Student: What is the target, and where does the binder sit on it?

Tutor: It is a lipoprotein from Alteromonadaceae, possibly just one domain of it. The site is a mostly helical surface with charged, polar and hydrophobic patches.

Student: Here is the target sequence: MNKKLLITAVLTSAFLMACSKPNPIHEAMESMGDTYKSLKQAETVADKQQLIAQLEEHVLFAKQQKVKAEDQANYDEGMEKLLGEIQAIKLALSQGNIENIKPQLKALHDIEEEYHELLGVEEH

And here is the starting design, a 92-residue minibinder: MEEYLEEFRRRKERYLEERGLLFPGDEELRRKVDEVSERYARIFMRRLERVARVASPGAREGLEEVFEEILEDMERSFRRQIERIEEEHERQ

Folding the sequences together gives this model.
Amino acid sequence: MNKKLLITAVLTSAFLMACSKPNPIHEAMESMGDTYKSLKQAETVADKQQLIAQLEEHVLFAKQQKVKAEDQANYDEGMEKLLGEIQAIKLALSQGNIENIKPQLKALHDIEEEYHELLGVEEH
Amino acid sequence: MEEYLEEFRRRKERYLEERGLLFPGDEELRRKVDEVSERYARIFMRRLERVARVASPGAREGLEEVFEEILEDMERSFRRQIERIEEEHERQ
Repeated sequence: MNKKLLITAVLTSAFLMACSKPNPIHEAMESMGDTYKSLKQAETVADKQQLIAQLEEHVLFAKQQKVKAEDQANYDEGMEKLLGEIQAIKLALSQGNIENIKPQLKALHDIEEEYHELLGVEEH
Repeated sequence: MEEYLEEFRRRKERYLEERGLLFPGDEELRRKVDEVSERYARIFMRRLERVARVASPGAREGLEEVFEEILEDMERSFRRQIERIEEEHERQ
């Protein structure tokens, strides 16, 4: 199972990487997802602070990217929504308040999932 | 919060003036610039509101630091969008 899925995904991705420029949006989305998972698992305020700063950097990088003209307004608004929740988390953590961020973590996940679907359409 | 909304408006206007876009003669260009300016004002307001919603009474000083970060980020984003509009218009 796992190897069949990897082979299919690798062949598709390898053709894109070998024939064209790197896909910065795909890289940013993967980095955001990885960082989000680490953020949920982190147990201390300090660890969460480091990870939320990394997440912010990935979203800021993603915000600079171009997508299809018809999707650009939605993409830009999604990135701004992510930054809004990220900066709310940064503020709550600066107050030592690790429990107050659960709604914002859910919101980050929901926003990221919404835009993952949009980007899946874009890659066609 | 009002003072930050007004400052963002002023920064947008200063940049548009710098680019010669405060009162463009081309109607299509004017509409695109106005649309982006209004859209970014709404996005900025929403970002400020999200952060303010989680601020406790003891976090008011940290709140202003975050507002300043948002202001700087939104100004950079606005400038980028205006540059895209100019590039697209010049290709026509």

Tutor: Its second and third helices and the loop between them face the target. All structures and binding outcomes here are computed predictions, not laboratory measurements.

Student: The first round substitutes R39H in the binder. Is that predicted to bind less well than the starting design?

Tutor: Yes, less well. R39, in helix 2, only grazes target A73 and D76, and the variant has no reliable placement. Arginine's positive charge may suit this acidic area even without close contact.

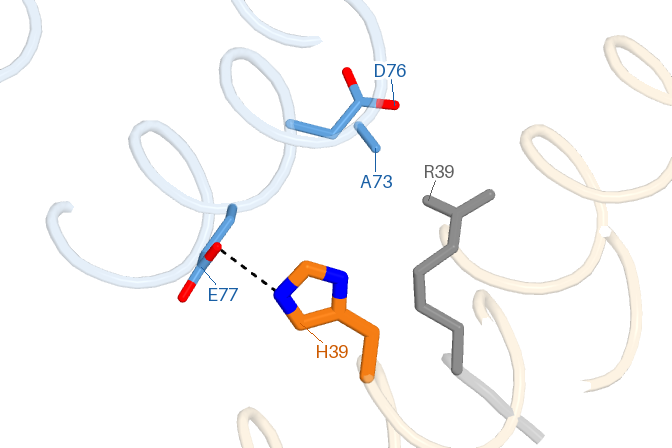
R39H near target A73, D76 and E77, with the old side chain gray, the new one orange and target residues blue. Throughout, dashed lines are the polar contacts of just the one model drawn; the description keeps to bonds found in a majority of the models.

Student: Does Q81K improve predicted binding?

Tutor: No, it makes it worse. Q81, in helix 3, hydrogen-bonds to target D76. Lysine could in principle pair with that aspartate, but the modelled complex becomes uncertain, so opposite charges alone seem insufficient.

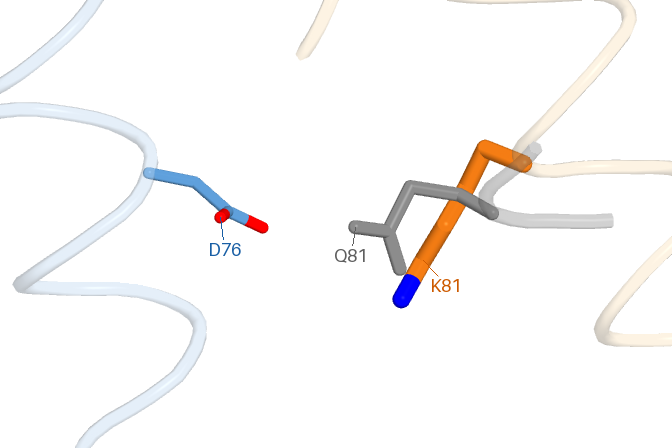
Q81K beside target D76.

Student: Is predicted binding lost with V66Y?

Tutor: No, it's gained, and this becomes the running best. V66, in helix 3, just brushes target Q87. Tyrosine lies against target K90 and L91 and hydrogen-bonds to the backbone of that leucine, probably reaching surface that valine is too short to cover.

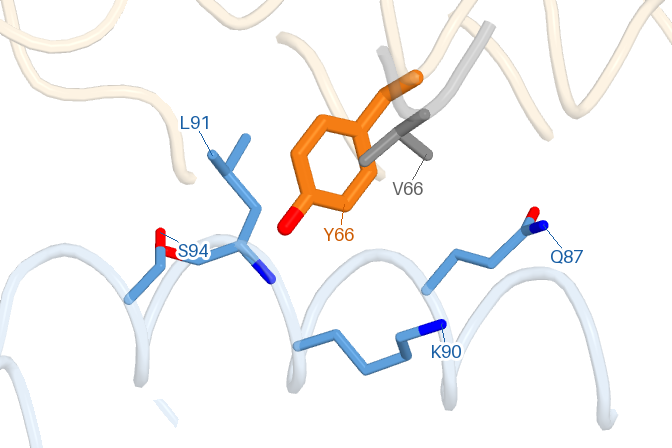
V66Y among target Q87, K90, L91 and S94.

Student: Is the V54A variant expected to bind less well than the running best?

Tutor: Yes. V54, in helix 2, rests on target A88 and L91. With alanine the docking is doubtful, plausibly because the smaller side chain leaves that hydrophobic patch underfilled.

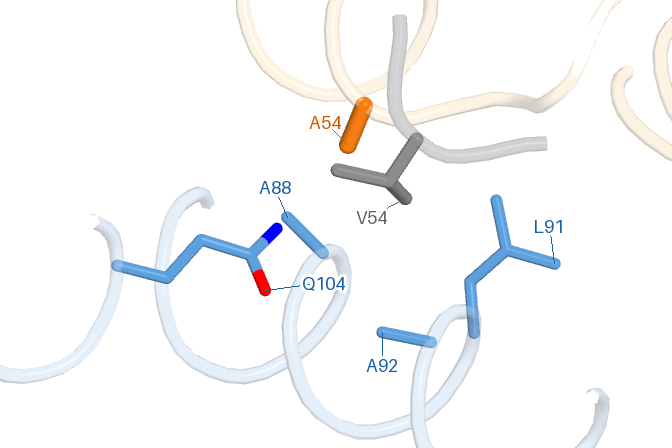
V54A with target A88, L91, A92 and Q104.

Student: Does I43R improve modelled binding?

Tutor: No, it makes it far worse. I43, in helix 2, lies against target E77 and E80. Arginine looks like a natural partner for glutamates, yet no dependable arrangement emerges. Perhaps it is too long for the space.

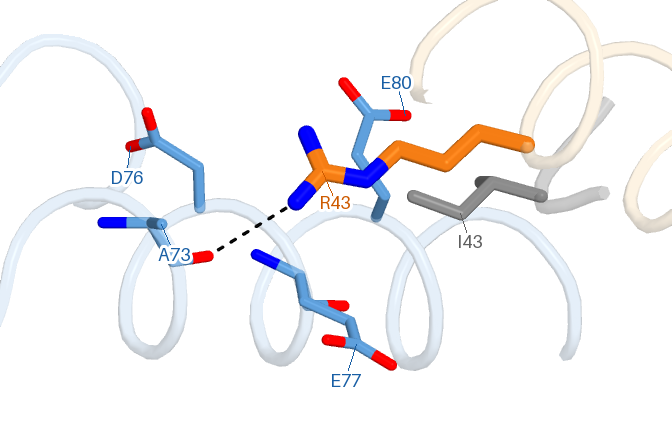
I43R near target A73, D76, E77 and E80.

Student: Is predicted binding lost with A55M?

Tutor: Yes, it declines. A55, in the loop, skims target L91 and Q95, while methionine settles against that leucine. Binder M74 also gains packing with target E80, and binder R80 a hydrogen bond to the backbone of target K63. These added contacts don't explain the decline.

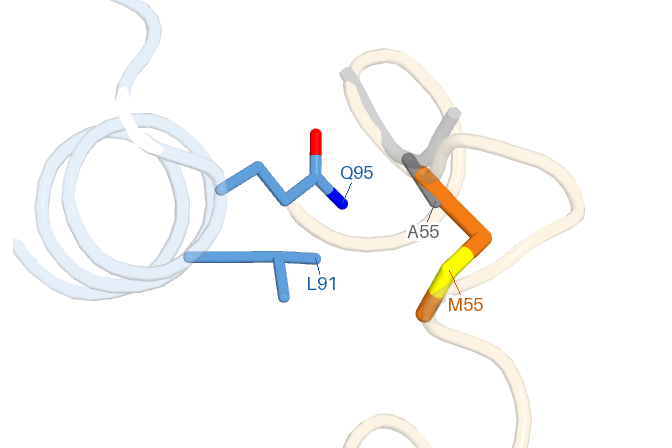
A55M beside target L91 and Q95.

Student: Is the R50Y variant predicted to bind less well?

Tutor: Yes, far less well. R50, in helix 2, lies across target G84 and E85 and forms a salt bridge with the glutamate. Tyrosine cannot supply that charge, which may be why the variant finds no convincing position.

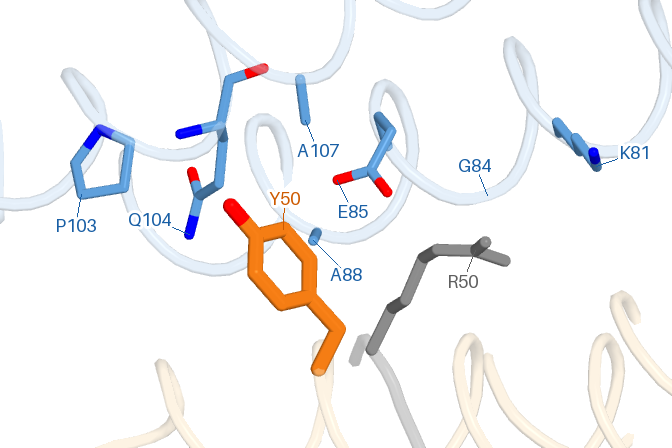
R50Y with target K81, G84, E85, A88, P103, Q104 and A107.

Student: Does R84A improve predicted binding?

Tutor: No, it makes it much worse. In the running best, binder R84 on helix 3 touches target Q72 and pairs with target D76. Alanine has neither the reach nor the charge, a likely reason the complex becomes uncertain.

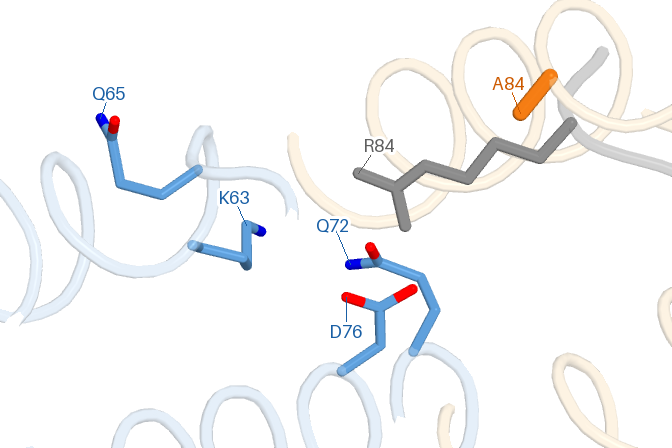
R84A near target K63, Q65, Q72 and D76.

Student: Is modelled binding lost with Y66R?

Tutor: Yes, it drops. Tyrosine's packing with target K90 and L91 and its backbone hydrogen bond give way to an unreliable placement. A positive charge is presumably unwelcome beside a lysine and a leucine.

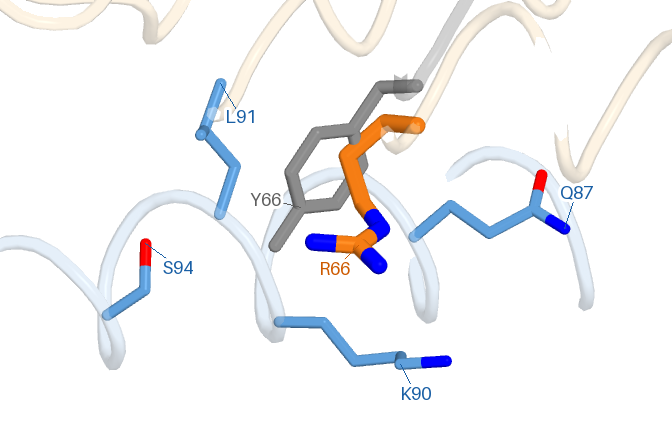
Y66R among target Q87, K90, L91 and S94.

Student: Is the D73E variant expected to bind less well?

Tutor: Yes, by a wide margin. D73, in helix 3, forms a salt bridge with target K63 while sitting near the negative target E80. Glutamate keeps the charge, but the docking is unresolved. Its extra length may spoil the pairing or bring the acids too close.

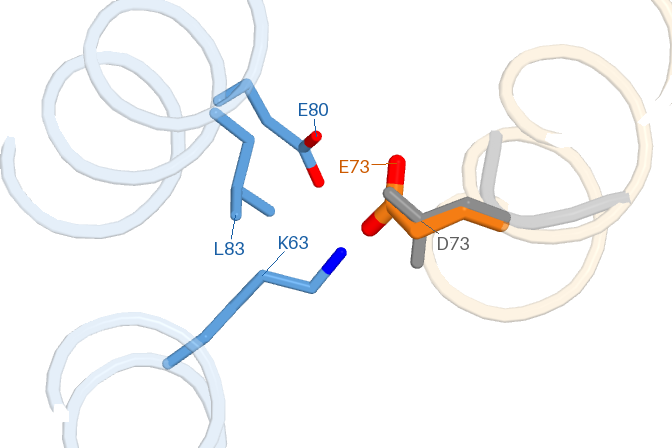
D73E laid onto the earlier design's pose, with target K63, E80 and L83.

Student: Does Y66W improve predicted binding?

Tutor: No, it makes it worse. Tryptophan yields no trustworthy complex. Its broader ring system may not fit where tyrosine meets target K90 and L91, and it lacks tyrosine's hydroxyl.

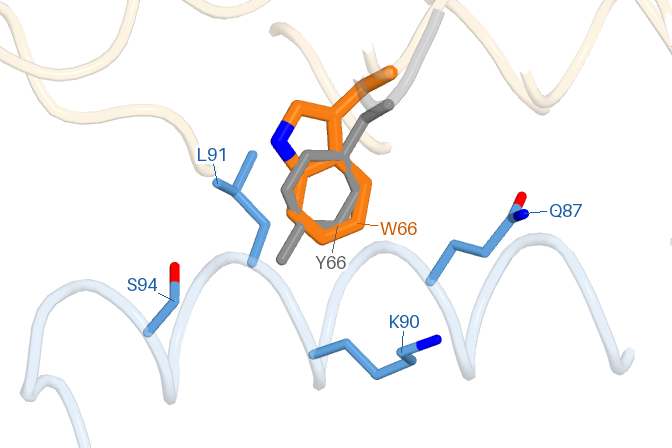
Y66W among target Q87, K90, L91 and S94.

Student: Is predicted binding lost with V54I?

Tutor: Yes, it falls sharply. Isoleucine adds just one carbon where valine meets target A88 and L91, yet the placement becomes doubtful. Since alanine also fares worse, the space seems closely matched to valine.

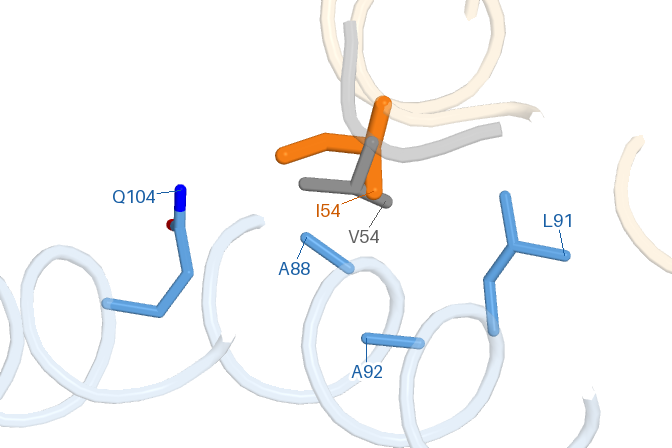
V54I with target A88, L91, A92 and Q104.

Student: Is the R39W variant predicted to bind less well?

Tutor: Yes, far less well. R39 now lightly touches target A73 and E77, and tryptophan leaves the binder without a clear position. Such light contacts explain little, though both this ring and histidine give up a full positive charge near acidic residues.

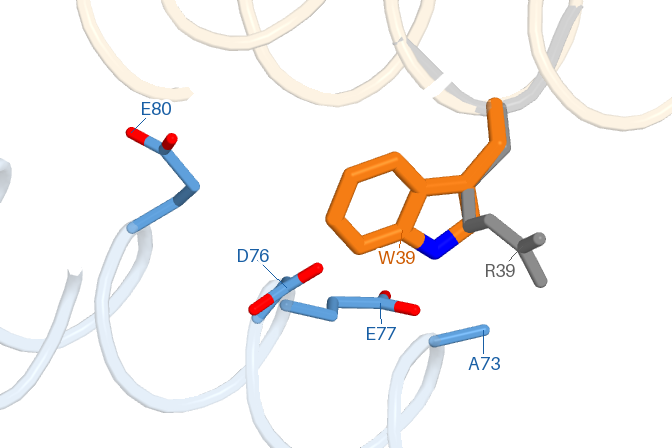
R39W laid onto the earlier design's pose, with target A73, D76, E77 and E80.

Student: Does S56H+D73S improve modelled binding?

Tutor: No, it makes it far worse. S56, in the loop, hydrogen-bonds to target Q95 through both backbone and side chain, and D73 pairs with target K63. Histidine may disturb the first interaction and serine cannot form a salt bridge, but the variant's docking is uncertain and neither substitution can be singled out.

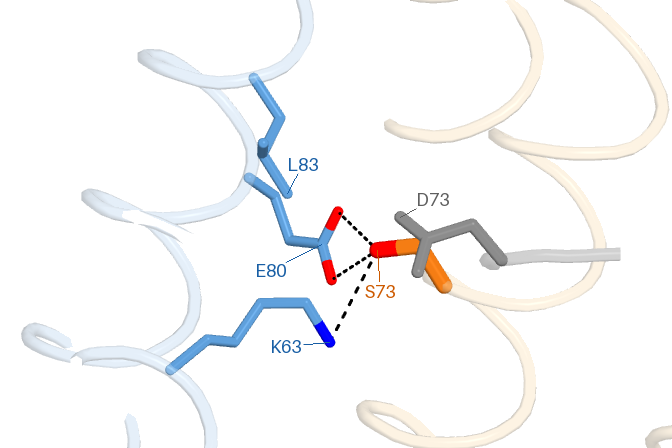
D73S near target K63, E80 and L83.

Student: Is predicted binding lost with Y66M?

Tutor: No, there is a large gain, making this the running best. Methionine gives up tyrosine's backbone hydrogen bond and its contact with target K90, and nestles against target Q87 and L91. Elsewhere, binder I43 loses contact with target E77, binder R47 leaves target G84, and binder E69 no longer sits near the like-charged target E56. A long, flexible, uncharged side chain probably fits here better than a ring.

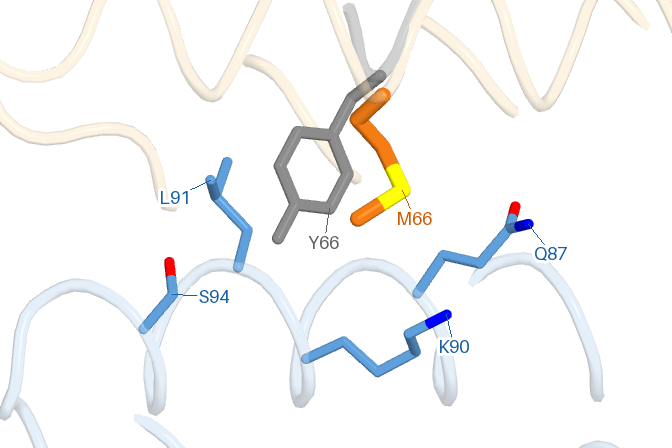
Y66M among target Q87, K90, L91 and S94.

Student: Is the R46E+Q81R variant expected to bind less well than the running best?

Tutor: No, it binds better in the prediction, and both substitutions carry forward. Position 46, in helix 2, trades a salt bridge with target E77 for a like charge beside it, and binder R42 pairs with that glutamate instead. R81 only grazes target D76, where glutamine made a hydrogen bond. Binder R84 leaves target Q72 and hydrogen-bonds to the backbone of target Q64, while binder E69 loses its salt bridge with target K90. The contacts don't clearly explain the gain, and neither substitution can take the credit alone.

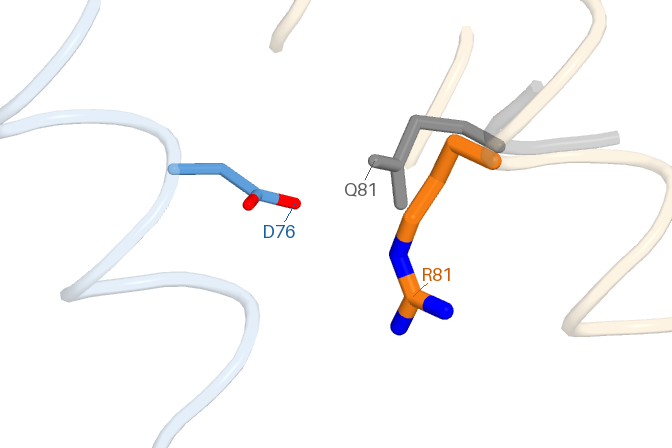
Q81R beside target D76.

Student: Does M74S improve predicted binding?

Tutor: No, it makes it far worse. M74, in helix 3, only brushes target E80, and serine makes no lasting contact. Binder S77 gains a hydrogen bond to target E80, binder R84 regains target Q72 and D76, and binder E46 no longer lies near target E77. However, binder M66 loses target L91. M74 may help hold the binder's helices in position for that packing.

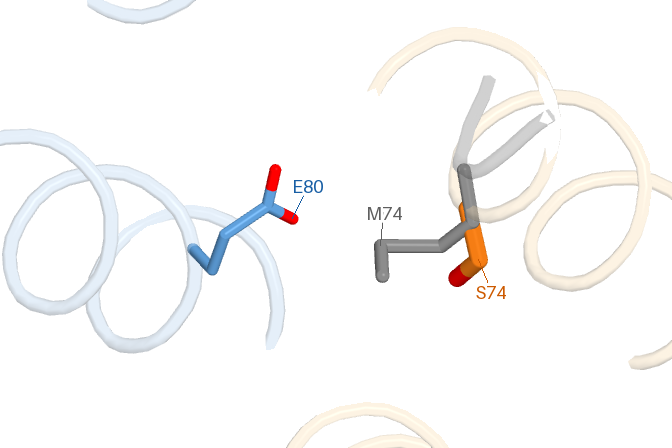
M74S near target E80.

Student: Is predicted binding lost with I43S+M45R?

Tutor: No, it's about the same, so the running best stays. Where isoleucine touches target E77 and E80, serine keeps only E80. Position 45, also in helix 2, makes no consistent contact either way. Binder M74 gains packing with target E80, and binder R81 meets target Q72 and pairs with target D76. Binder R42 and E46 lose their attraction and repulsion with target E77. These shifts may offset each other.

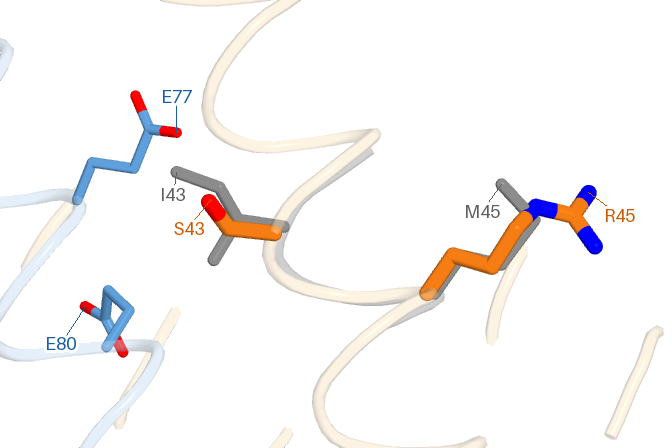
I43S+M45R with target E77 and E80.

Student: Which design comes out best overall?

Tutor: The one with R46E+V66M+Q81R relative to the start. It is predicted to bind far better, with a confidently modelled interface.

Its sequence is: MEEYLEEFRRRKERYLEERGLLFPGDEELRRKVDEVSERYARIFMERLERVARVASPGAREGLEEMFEEILEDMERSFRRRIERIEEEHERQ

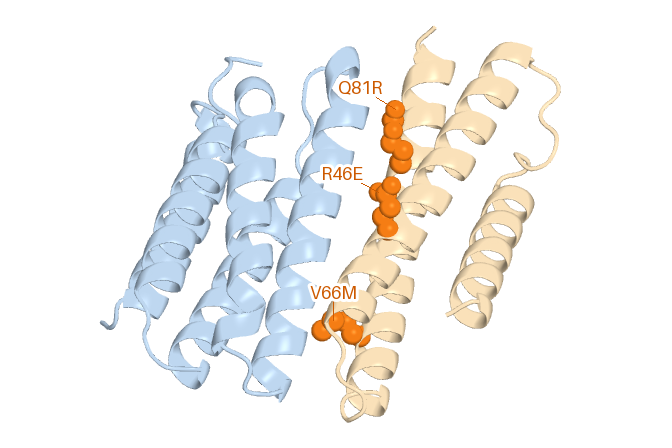
The whole final complex, with the target pale blue, the binder pale orange and side chains that differ from the start as orange spheres.

Student: So what does this target want from a binder?

Tutor: The predictions favor closely fitted hydrophobic side chains around target Q87, A88 and L91. That means valine at binder position 54 and methionine at 66, alongside V51 and I70. At 66, tyrosine beats valine, arginine and tryptophan, but methionine does much better still.

Around that patch, they favor well-placed polar partners: binder R50 for target E85, the short binder D73 for target K63, and binder R84 near target Q64 and D76. The best design also pairs binder R42 with target E77, R47 with target E80, and S56 with target Q95, though no substitution isolates those contacts. R46E+Q81R is favored as a pair, and binder R39, A55 and M74 are worth keeping despite their light contact.

The predictions argue against resizing binder V54, lengthening D73, putting rings at 39 or 50, and shrinking M74 or R84. They also discourage adding positive charge just because a target acid is nearby, as with I43R and Q81K.